# Changing a nanobody against a very short patch repair endonuclease

Target, the very short patch repair endonuclease of Candidatus Peregrinibacteria: MADIFSKRRRSEIMSNIKGKLTGLEQIGWEILKEAGFTFRKHPKGIFGKPDAANKSKKIAVFFDSEFWHGYKWKIRKGNIKSNQVFWVAKIERNIARDKAVNVRLRSEGWTVIRLWEHQLAARKKIKTIKALKGKWKQIL

Starting binder, a 116-residue nanobody (VHH): QLQLVESGGGLVQAGGSMRLSCAASGSVTLSVVGWHRQAPGKQRELVAAIYKGETSNQDSVKGRFTISRDNTKNTVYLQMNSLKVEDTAVYYCARSGPPQLGRVYWGQGTQVTVSS

Structure prediction before any mutation:
């Protein structure tokens, strides 16, 4: 850590993270609920194992880690500094699988919603809920 | 705010086993959690990662290291078996890749020393 701001940020993160910490999955459930979605968590029997779904309305929702699912992959691929051959190959397989899952679910009549990790963050929550309310209206 | 604290490091003979723990102050169920290591004079490398029950290990530790998670304790483990001297490093638990809540969240690290 070369500068004062970086040192201060690291110290704040390490020394006093207090209060209730809600996992990104819990945030995702809350966002869907606030957007008015009815859904089951971790439903069984749906191709691709979505994090949430409504079977009667054929809605499948995935909460995607940006690292694991390759958010902005063309730009970020070069940012992997070690074990690049291995991790690049792993993430590219995940991206291909995600595309195949989307195609198959949509061909079976599902509306597929993928929410990136950053869309679940507190400063994006209101925007994400608004967008989801619009999608929910289109499905109803 | 997520806090990560590693434990379980120490001195071990080659061929031995060791279990590292990474305690998180909040849920990590949607996060990619990775174990990284940095040997003296080398760049930090991601050796194992876990996400929604899916795991991945780099080739050099495949079959020897197992990453796992206990969601009820918000703890991620690295079981290290058949340890080699080249496994000597500071091991860091990290939530890899996300731009949310700042950059990658790192623990303080725990030293693993494998003697011949």
């Amino acid at each position: 850590m070369a500068d004062i701001f970086s040192k201060r940020r690291r110290s704040e993160i390490m020394s006093n993270i207090k209060g209730k910490l809600t996992g990104l999955e819990q945030i995702g459930w809350e966002i869907l609920k606030e957007a008015g979605f009815t859904f089951r968590k971790h439903p069984k029997g749906i191709f691709g194992k979505p994090d949430a779904a409504n079977k009667s309305k054929k809605i499948a929702v995935f909460f995607d880690s940006e690292f694991w699912h390759g958010y902005k992959w063309k730009i970020r691929k070069g940012n992997i500094k070690s074990n690049q051959v291995f991790w690049v190959a792993k993430i590219e397989r995940n991206i291909a699988r995600d595309k195949a899952v989307n195609v198959r679910l949509r061909s079976e009549g599902w509306t597929v919603i993928r929410l990136w990790e950053h869309q679940l963050a507190a400063r994006k929550k209101i925007k994400t809920i608004k967008a989801l309310k619009g999608k929910w209206k289109q499905i109803l | 705010q997520l806090q990560l604290v590693e434990s379980g490091g120490g001195l071990v003979q080659a061929g031995g086993s060791m279990r590292l723990s990474c305690a998180a102050s909040g849920s990590v169920t949607l996060s990619v959690v990775g174990w990284h290591r940095q040997a003296p004079g080398k760049q930090r490398e991601l050796v194992a990662a876990i996400y929604k029950g899916e795991t991945s290990n780099q080739d050099s530790v495949k079959g020897r290291f197992t990453i796992s998670r206990d969601n009820t304790k918000n703890t991620v483990y690295l079981q290290m078996n058949s340890l080699k001297v080249e496994d000597t490093a500071v091991y860091y638990c990290a939530r890899s890749g996300p731009p949310q809540l700042g950059r990658v969240y790192w623990g303080q690290g725990t030293q693993v020393t494998v003697s011949s």

The site is mostly helical. The target offers aromatic side chains at F63, F67, W68, F86 and W87, alongside acidic E25 and D51 and basic K90 and R97. The nanobody meets it with all three CDR loops and part of its framework. Numbering is sequential along each chain and follows no antibody scheme.

All structures and binding effects here, however believable, are computed rather than measured. Each round alters the incumbent, the best design so far.

## Round 1: E54T

Q: What does E54T do to predicted affinity for the target?

A: It lowers it. In CDR2, E54 rests against target W68, hydrogen-bonds to it and forms a salt bridge with target K90. The variant cannot be placed reliably, but short, neutral threonine is probably a poor substitute beside that lysine.

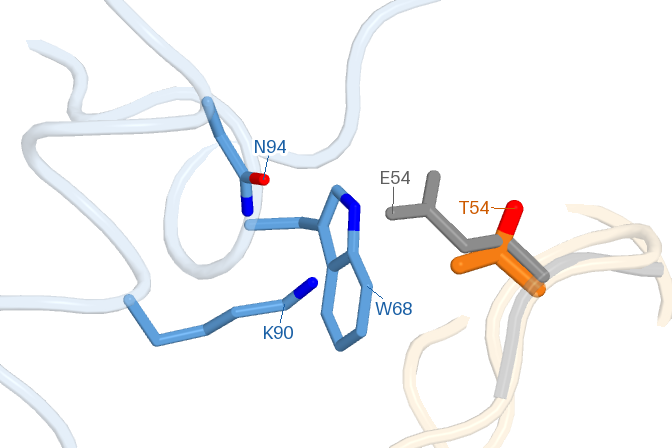
E54T near target W68, K90 and N94, with the old side chain gray, the new one orange and target residues blue. Throughout, dashed lines are the polar contacts of just the one model drawn; the text goes by what most predictions agree on, which may be fewer bonds.

## Round 2: K52T

Q: Would K52T be a gain or a loss for modelled binding?

A: A loss. K52 in CDR2 pairs with target D51 and hydrogen-bonds to the backbone of target F63. Threonine has neither lysine's charge nor its reach, a likely explanation, although the variant's pose is uncertain.

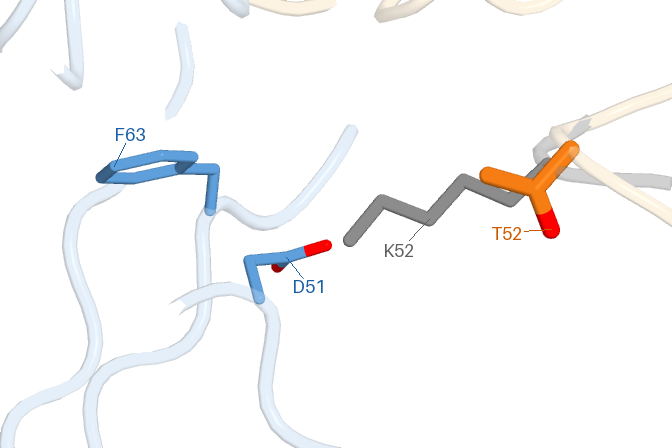
K52T laid onto the earlier design's pose, beside target D51 and F63.

## Round 3: L30N + Y105L

Q: Is the L30N + Y105L variant predicted to be a stronger binder?

A: No, a weaker one. L30 in CDR1 nestles against target L24, E25 and F63, while Y105 in CDR3 has no steady partner. Polar asparagine may suit that largely greasy patch poorly, but no dependable pose emerges, and either change could be responsible.

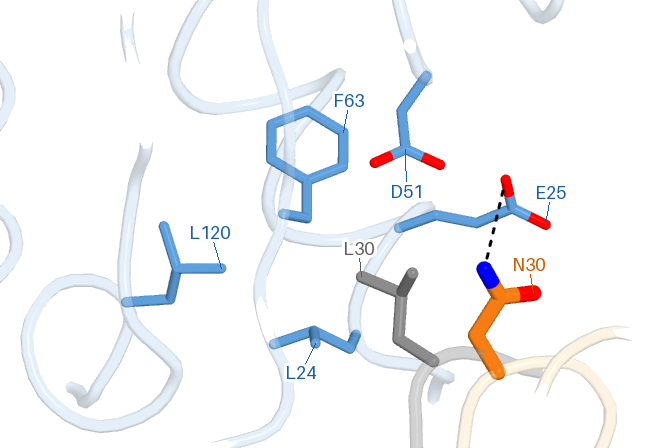
L30N among target L24, E25 and F63.

## Round 4: T29S

Q: How does T29S stack up against the incumbent on predicted binding?

A: Ahead of it, so T29S carries forward. T29 in CDR1 only grazes target E25, whereas serine hydrogen-bonds to it. Losing the methyl group may free the hydroxyl to face the acid. Elsewhere, binder S56 and Q58 gain contact with target K90 and F86 respectively, while binder L46 loses its backbone hydrogen bond to target N83.

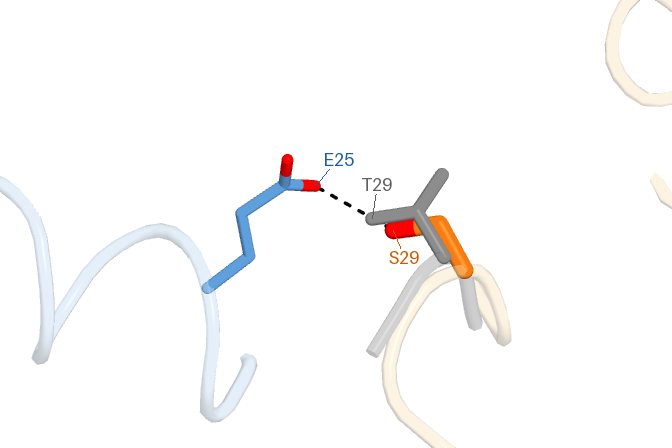
T29S beside target E25.

## Round 5: L101I

Q: What does L101I do to computed affinity?

A: It lowers it. L101 in CDR3 merely brushes target R123, and the isoleucine variant has no trustworthy placement. The contacts do not explain this result.

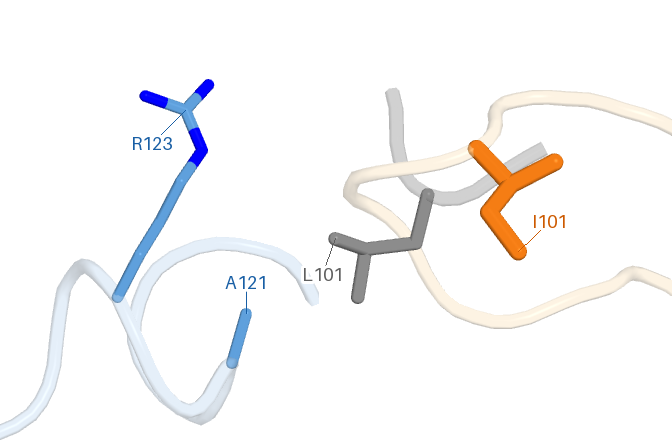
L101I near target A121 and R123.

## Round 6: V32Y

Q: Would V32Y be a gain or a loss for predicted binding?

A: A large loss. V32 in CDR1 sits against the rings of target F67 and W68. The variant's pose is unresolved; tyrosine is probably too bulky for a space that suits compact valine.

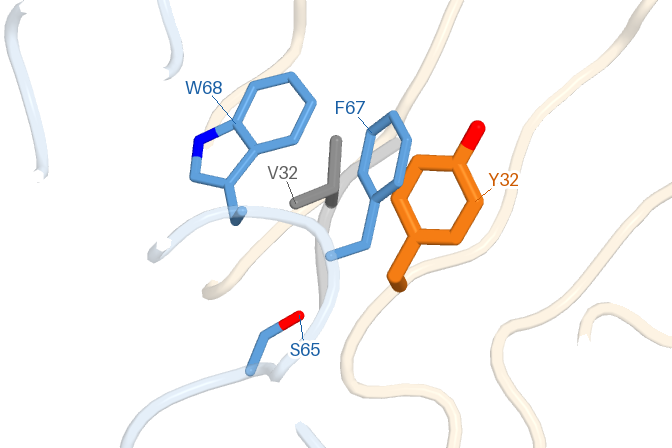
V32Y beside target S65, F67 and W68.

## Round 7: A49K

Q: Is the A49K variant expected to bind more strongly?

A: No, far more weakly. The methyl group of A49 in CDR2 lies against target W87. Lysine would plausibly crowd that ring and bury a charge, though there is no reliable pose to confirm it.

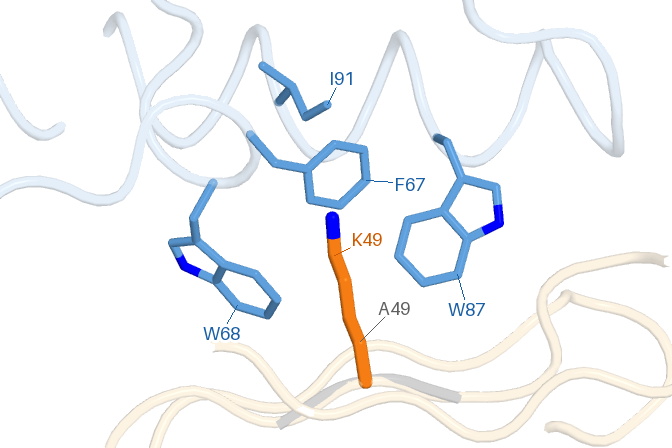
A49K laid onto the earlier design's pose, near target F67, W68, W87 and I91.

## Round 8: Y51R

Q: How does Y51R compare with the incumbent on modelled binding?

A: Far behind it. Y51 in CDR2 fits against target S65, W68 and H69 and hydrogen-bonds to the target backbone at F63 and S65. The variant finds no convincing placement. Flexible, charged arginine presumably cannot replace a rigid ring tipped with a hydroxyl.

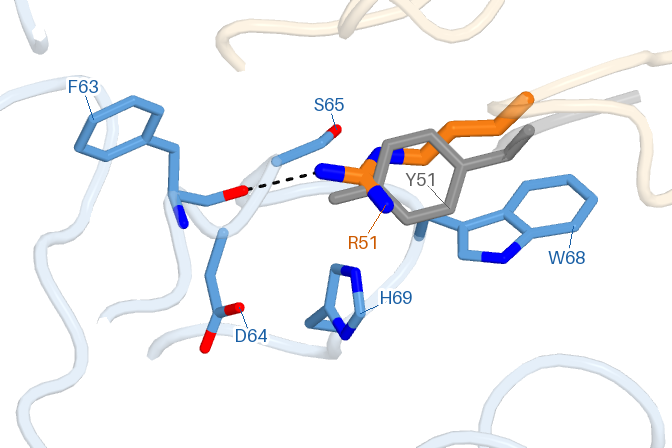
Y51R among target F63, S65, W68 and H69.

## Round 9: P98G + G102W

Q: What does P98G + G102W do to predicted affinity?

A: It raises it, and both CDR3 changes join T29S in the incumbent. Position 98 trades a faint touch on target E117 for equally faint ones on target E66 and R76. G102 has no steady partner, but W102 lies against target F67.

The pose shifts: binder S96 and L101 also meet target F67, and the backbone of binder P99 hydrogen-bonds to target N79. Tryptophan may bury aromatic surface while glycine lets the loop adjust, but neither change is tested alone.

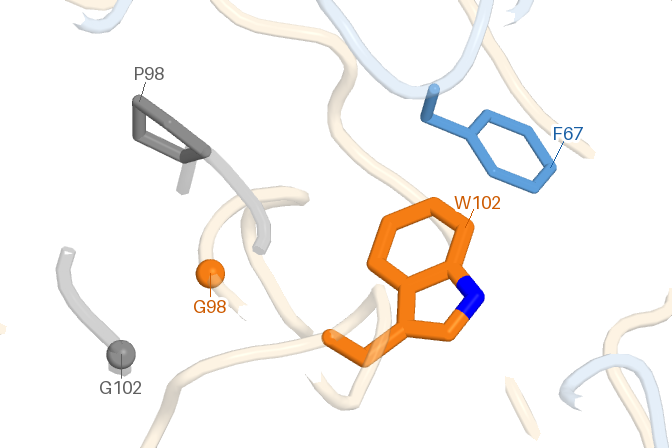
P98G + G102W near target F67, with the old binder laid onto the new pose.

## Round 10: S27D + Y51H

Q: Would S27D + Y51H be a gain or a loss for computed binding?

A: A loss. D27 in CDR1 meets target G23, where serine has no steady contact. H51, however, retains only the contact with target W68 and lacks tyrosine's bonds to the backbone.

In the shifted pose, binder S56 reaches target F86, but binder R44, E45 and P99 lose hydrogen bonds to target S82, N83 and N79 respectively. The shorter histidine is a plausible cause, though the changes cannot be separated.

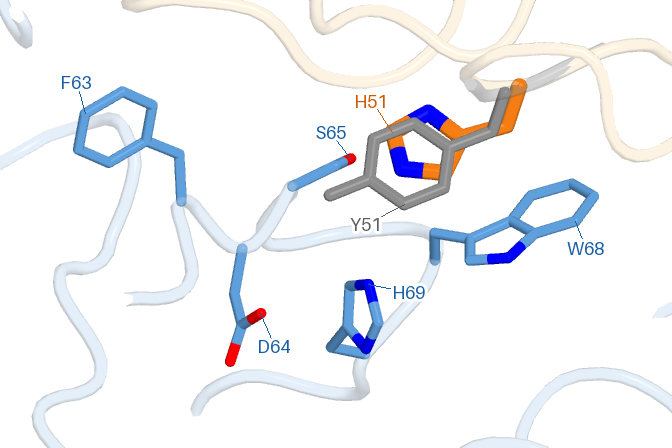
Y51H among target F63, S65, W68 and H69.

## Round 11: L30W

Q: Is the L30W variant predicted to be a stronger binder?

A: No, a weaker one. Tryptophan keeps leucine's partners, target L24, E25 and F63, and adds target G28 and W29. Yet binder S96 leaves target F67, and binder R44 and P99 lose their backbone hydrogen bonds. The larger ring may gain local contact at the expense of fit elsewhere.

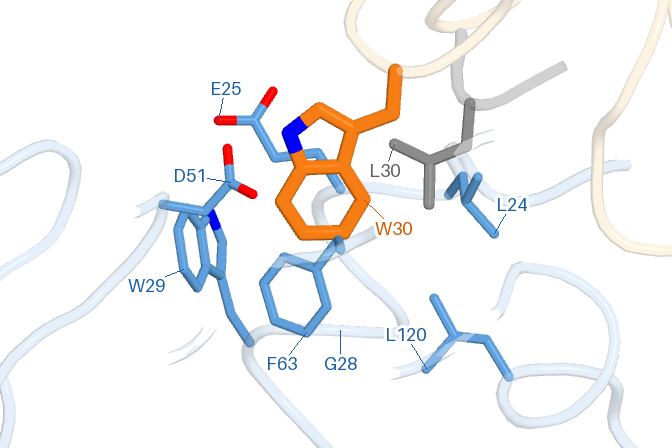
L30W among target L24, E25, G28, W29 and F63.

## Round 12: Y51F

Q: How does Y51F stack up against the incumbent on expected binding?

A: Behind it. Phenylalanine still rests on target S65, W68 and H69, but cannot hydrogen-bond to the target backbone. Binder L46 replaces R44 in bonding to target S82, and binder P99 loses its bond to target N79. Since only the hydroxyl is removed, its hydrogen bonds appear to matter beyond the ring's packing.

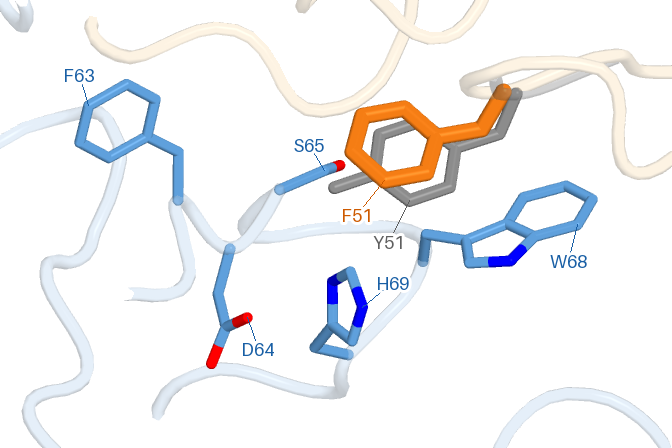
Y51F among target F63, S65, W68 and H69.

## Round 13: S56G

Q: What does S56G do to modelled affinity?

A: It lowers it. S56 in CDR2 sits against target W87 and K90, whereas glycine only skims target W68, F86 and W87. As the pose shifts, binder G98 gains a backbone hydrogen bond to target E117, while binder P99 and L101 lose their interactions with target N79. Even a small side chain seems to fill useful space here.

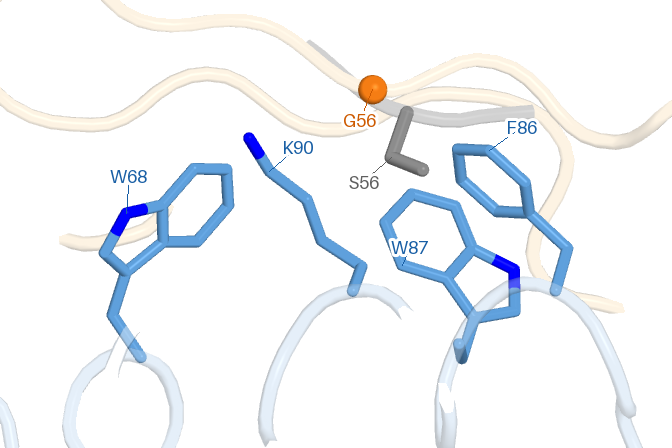
S56G near target W68, F86, W87 and K90.

## Round 14: Y51V + G98S

Q: Would Y51V + G98S be a gain or a loss for predicted binding?

A: A large loss, with no credible pose. Valine has neither the ring nor the hydroxyl that Y51 presents to the target, while G98 only brushes target E66 and R76. Earlier rounds make position 51 the likelier cause, but G98S may contribute.

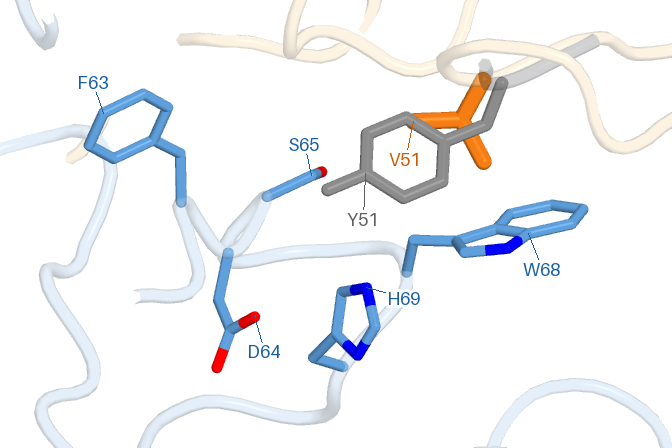
Y51V among target F63, S65, W68 and H69.

## Round 15: L30G + E54S

Q: Is the L30G + E54S variant expected to bind more strongly?

A: No, far more weakly, and its placement is uncertain. Glycine removes the side chain lying against target L24, E25 and F63. Serine removes an acid that hydrogen-bonds to target W68 and now pairs with both target K90 and R97. Both removals plausibly hurt, in unknown proportions.

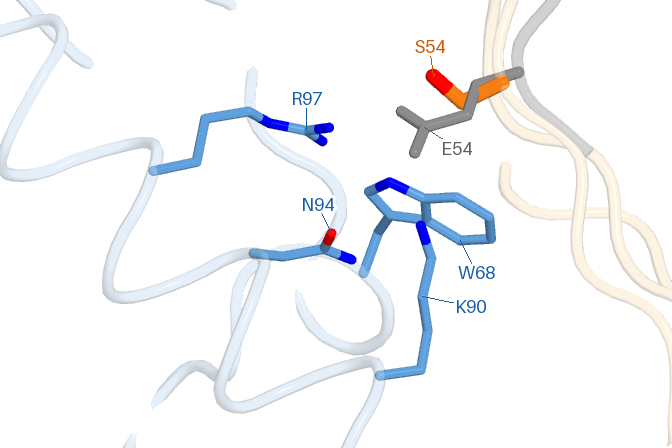
E54S laid onto the earlier design's pose, near target W68, K90 and R97.

## Round 16: V32L + G98E

Q: How does V32L + G98E compare with the incumbent on computed binding?

A: Behind it. L32 keeps valine's contacts with target F67 and W68, while E98 loses glycine's light contacts and finds no steady partner. The pose shifts, breaking the hydrogen bonds from binder E54 to target W68 and from binder P99 to target N79. Extra bulk at 32 or a less flexible, charged residue at 98 could be responsible.

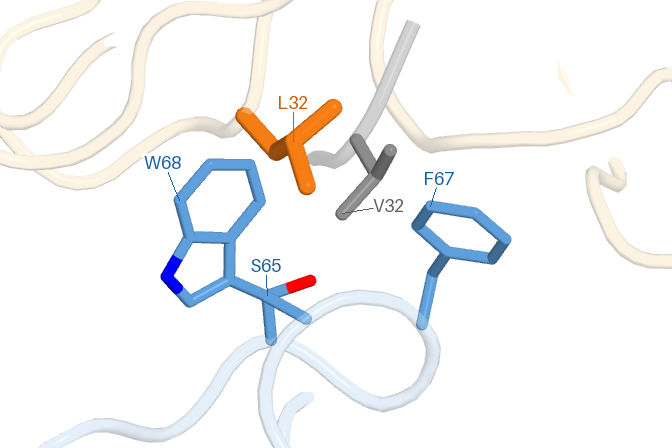
V32L beside target S65, F67 and W68.

## Round 17: L101T

Q: What does L101T do to predicted affinity?

A: It raises it, and L101T is kept. In this incumbent, L101 lies against target F67, N79 and I80; threonine only grazes the first two. Its neighbours gain, however: binder P99 settles against target E66 and Y71, and binder Q100 hydrogen-bonds to the backbone of target F67. The smaller residue may let the loop seat better. L101I, the same size as leucine, is not directly comparable because it precedes the other CDR3 changes.

Binder P99 loses its bond to target N79 here too, so that loss alone is unlikely to explain the earlier setbacks.

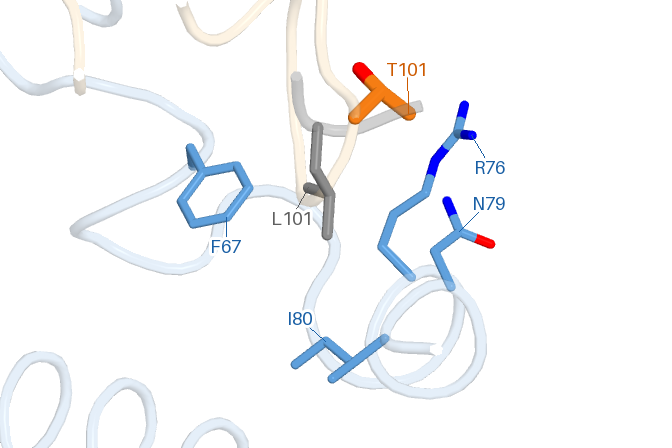
L101T near target F67, R76, N79 and I80.

## T29S + P98G + L101T + G102W

The best design overall, predicted to bind far better than the start: QLQLVESGGGLVQAGGSMRLSCAASGSVSLSVVGWHRQAPGKQRELVAAIYKGETSNQDSVKGRFTISRDNTKNTVYLQMNSLKVEDTAVYYCARSGGPQTWRVYWGQGTQVTVSS

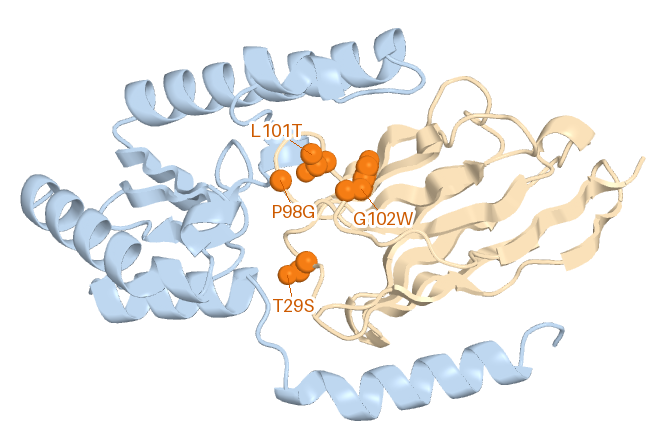
The whole final complex, with the target pale blue, the binder pale orange and side chains that differ from the start as orange spheres.

## What this target wants from a binder

In CDR2, the predictions favor tyrosine at 51, with its ring against target W68 and H69 and its hydroxyl reaching the backbone. They also favor long, complementary charges: K52 for target D51, and E54 for target K90 and R97. Small A49 and S56 suit the surface around target W87.

In CDR1, they favor serine at 29 for target E25, a medium hydrophobic leucine at 30, and compact valine at 32. In CDR3, they favor G98 together with aromatic W102, which lies against target F67, and a small threonine at 101 in that setting.

The predictions argue against bulky rings at 30 or 32, a long charged residue at 49, trimming 52 or 54 to short neutral residues, glycine at 56, and every tested replacement of Y51. What they appear to reward is the fit of the whole interface, even when the changed side chain itself touches less.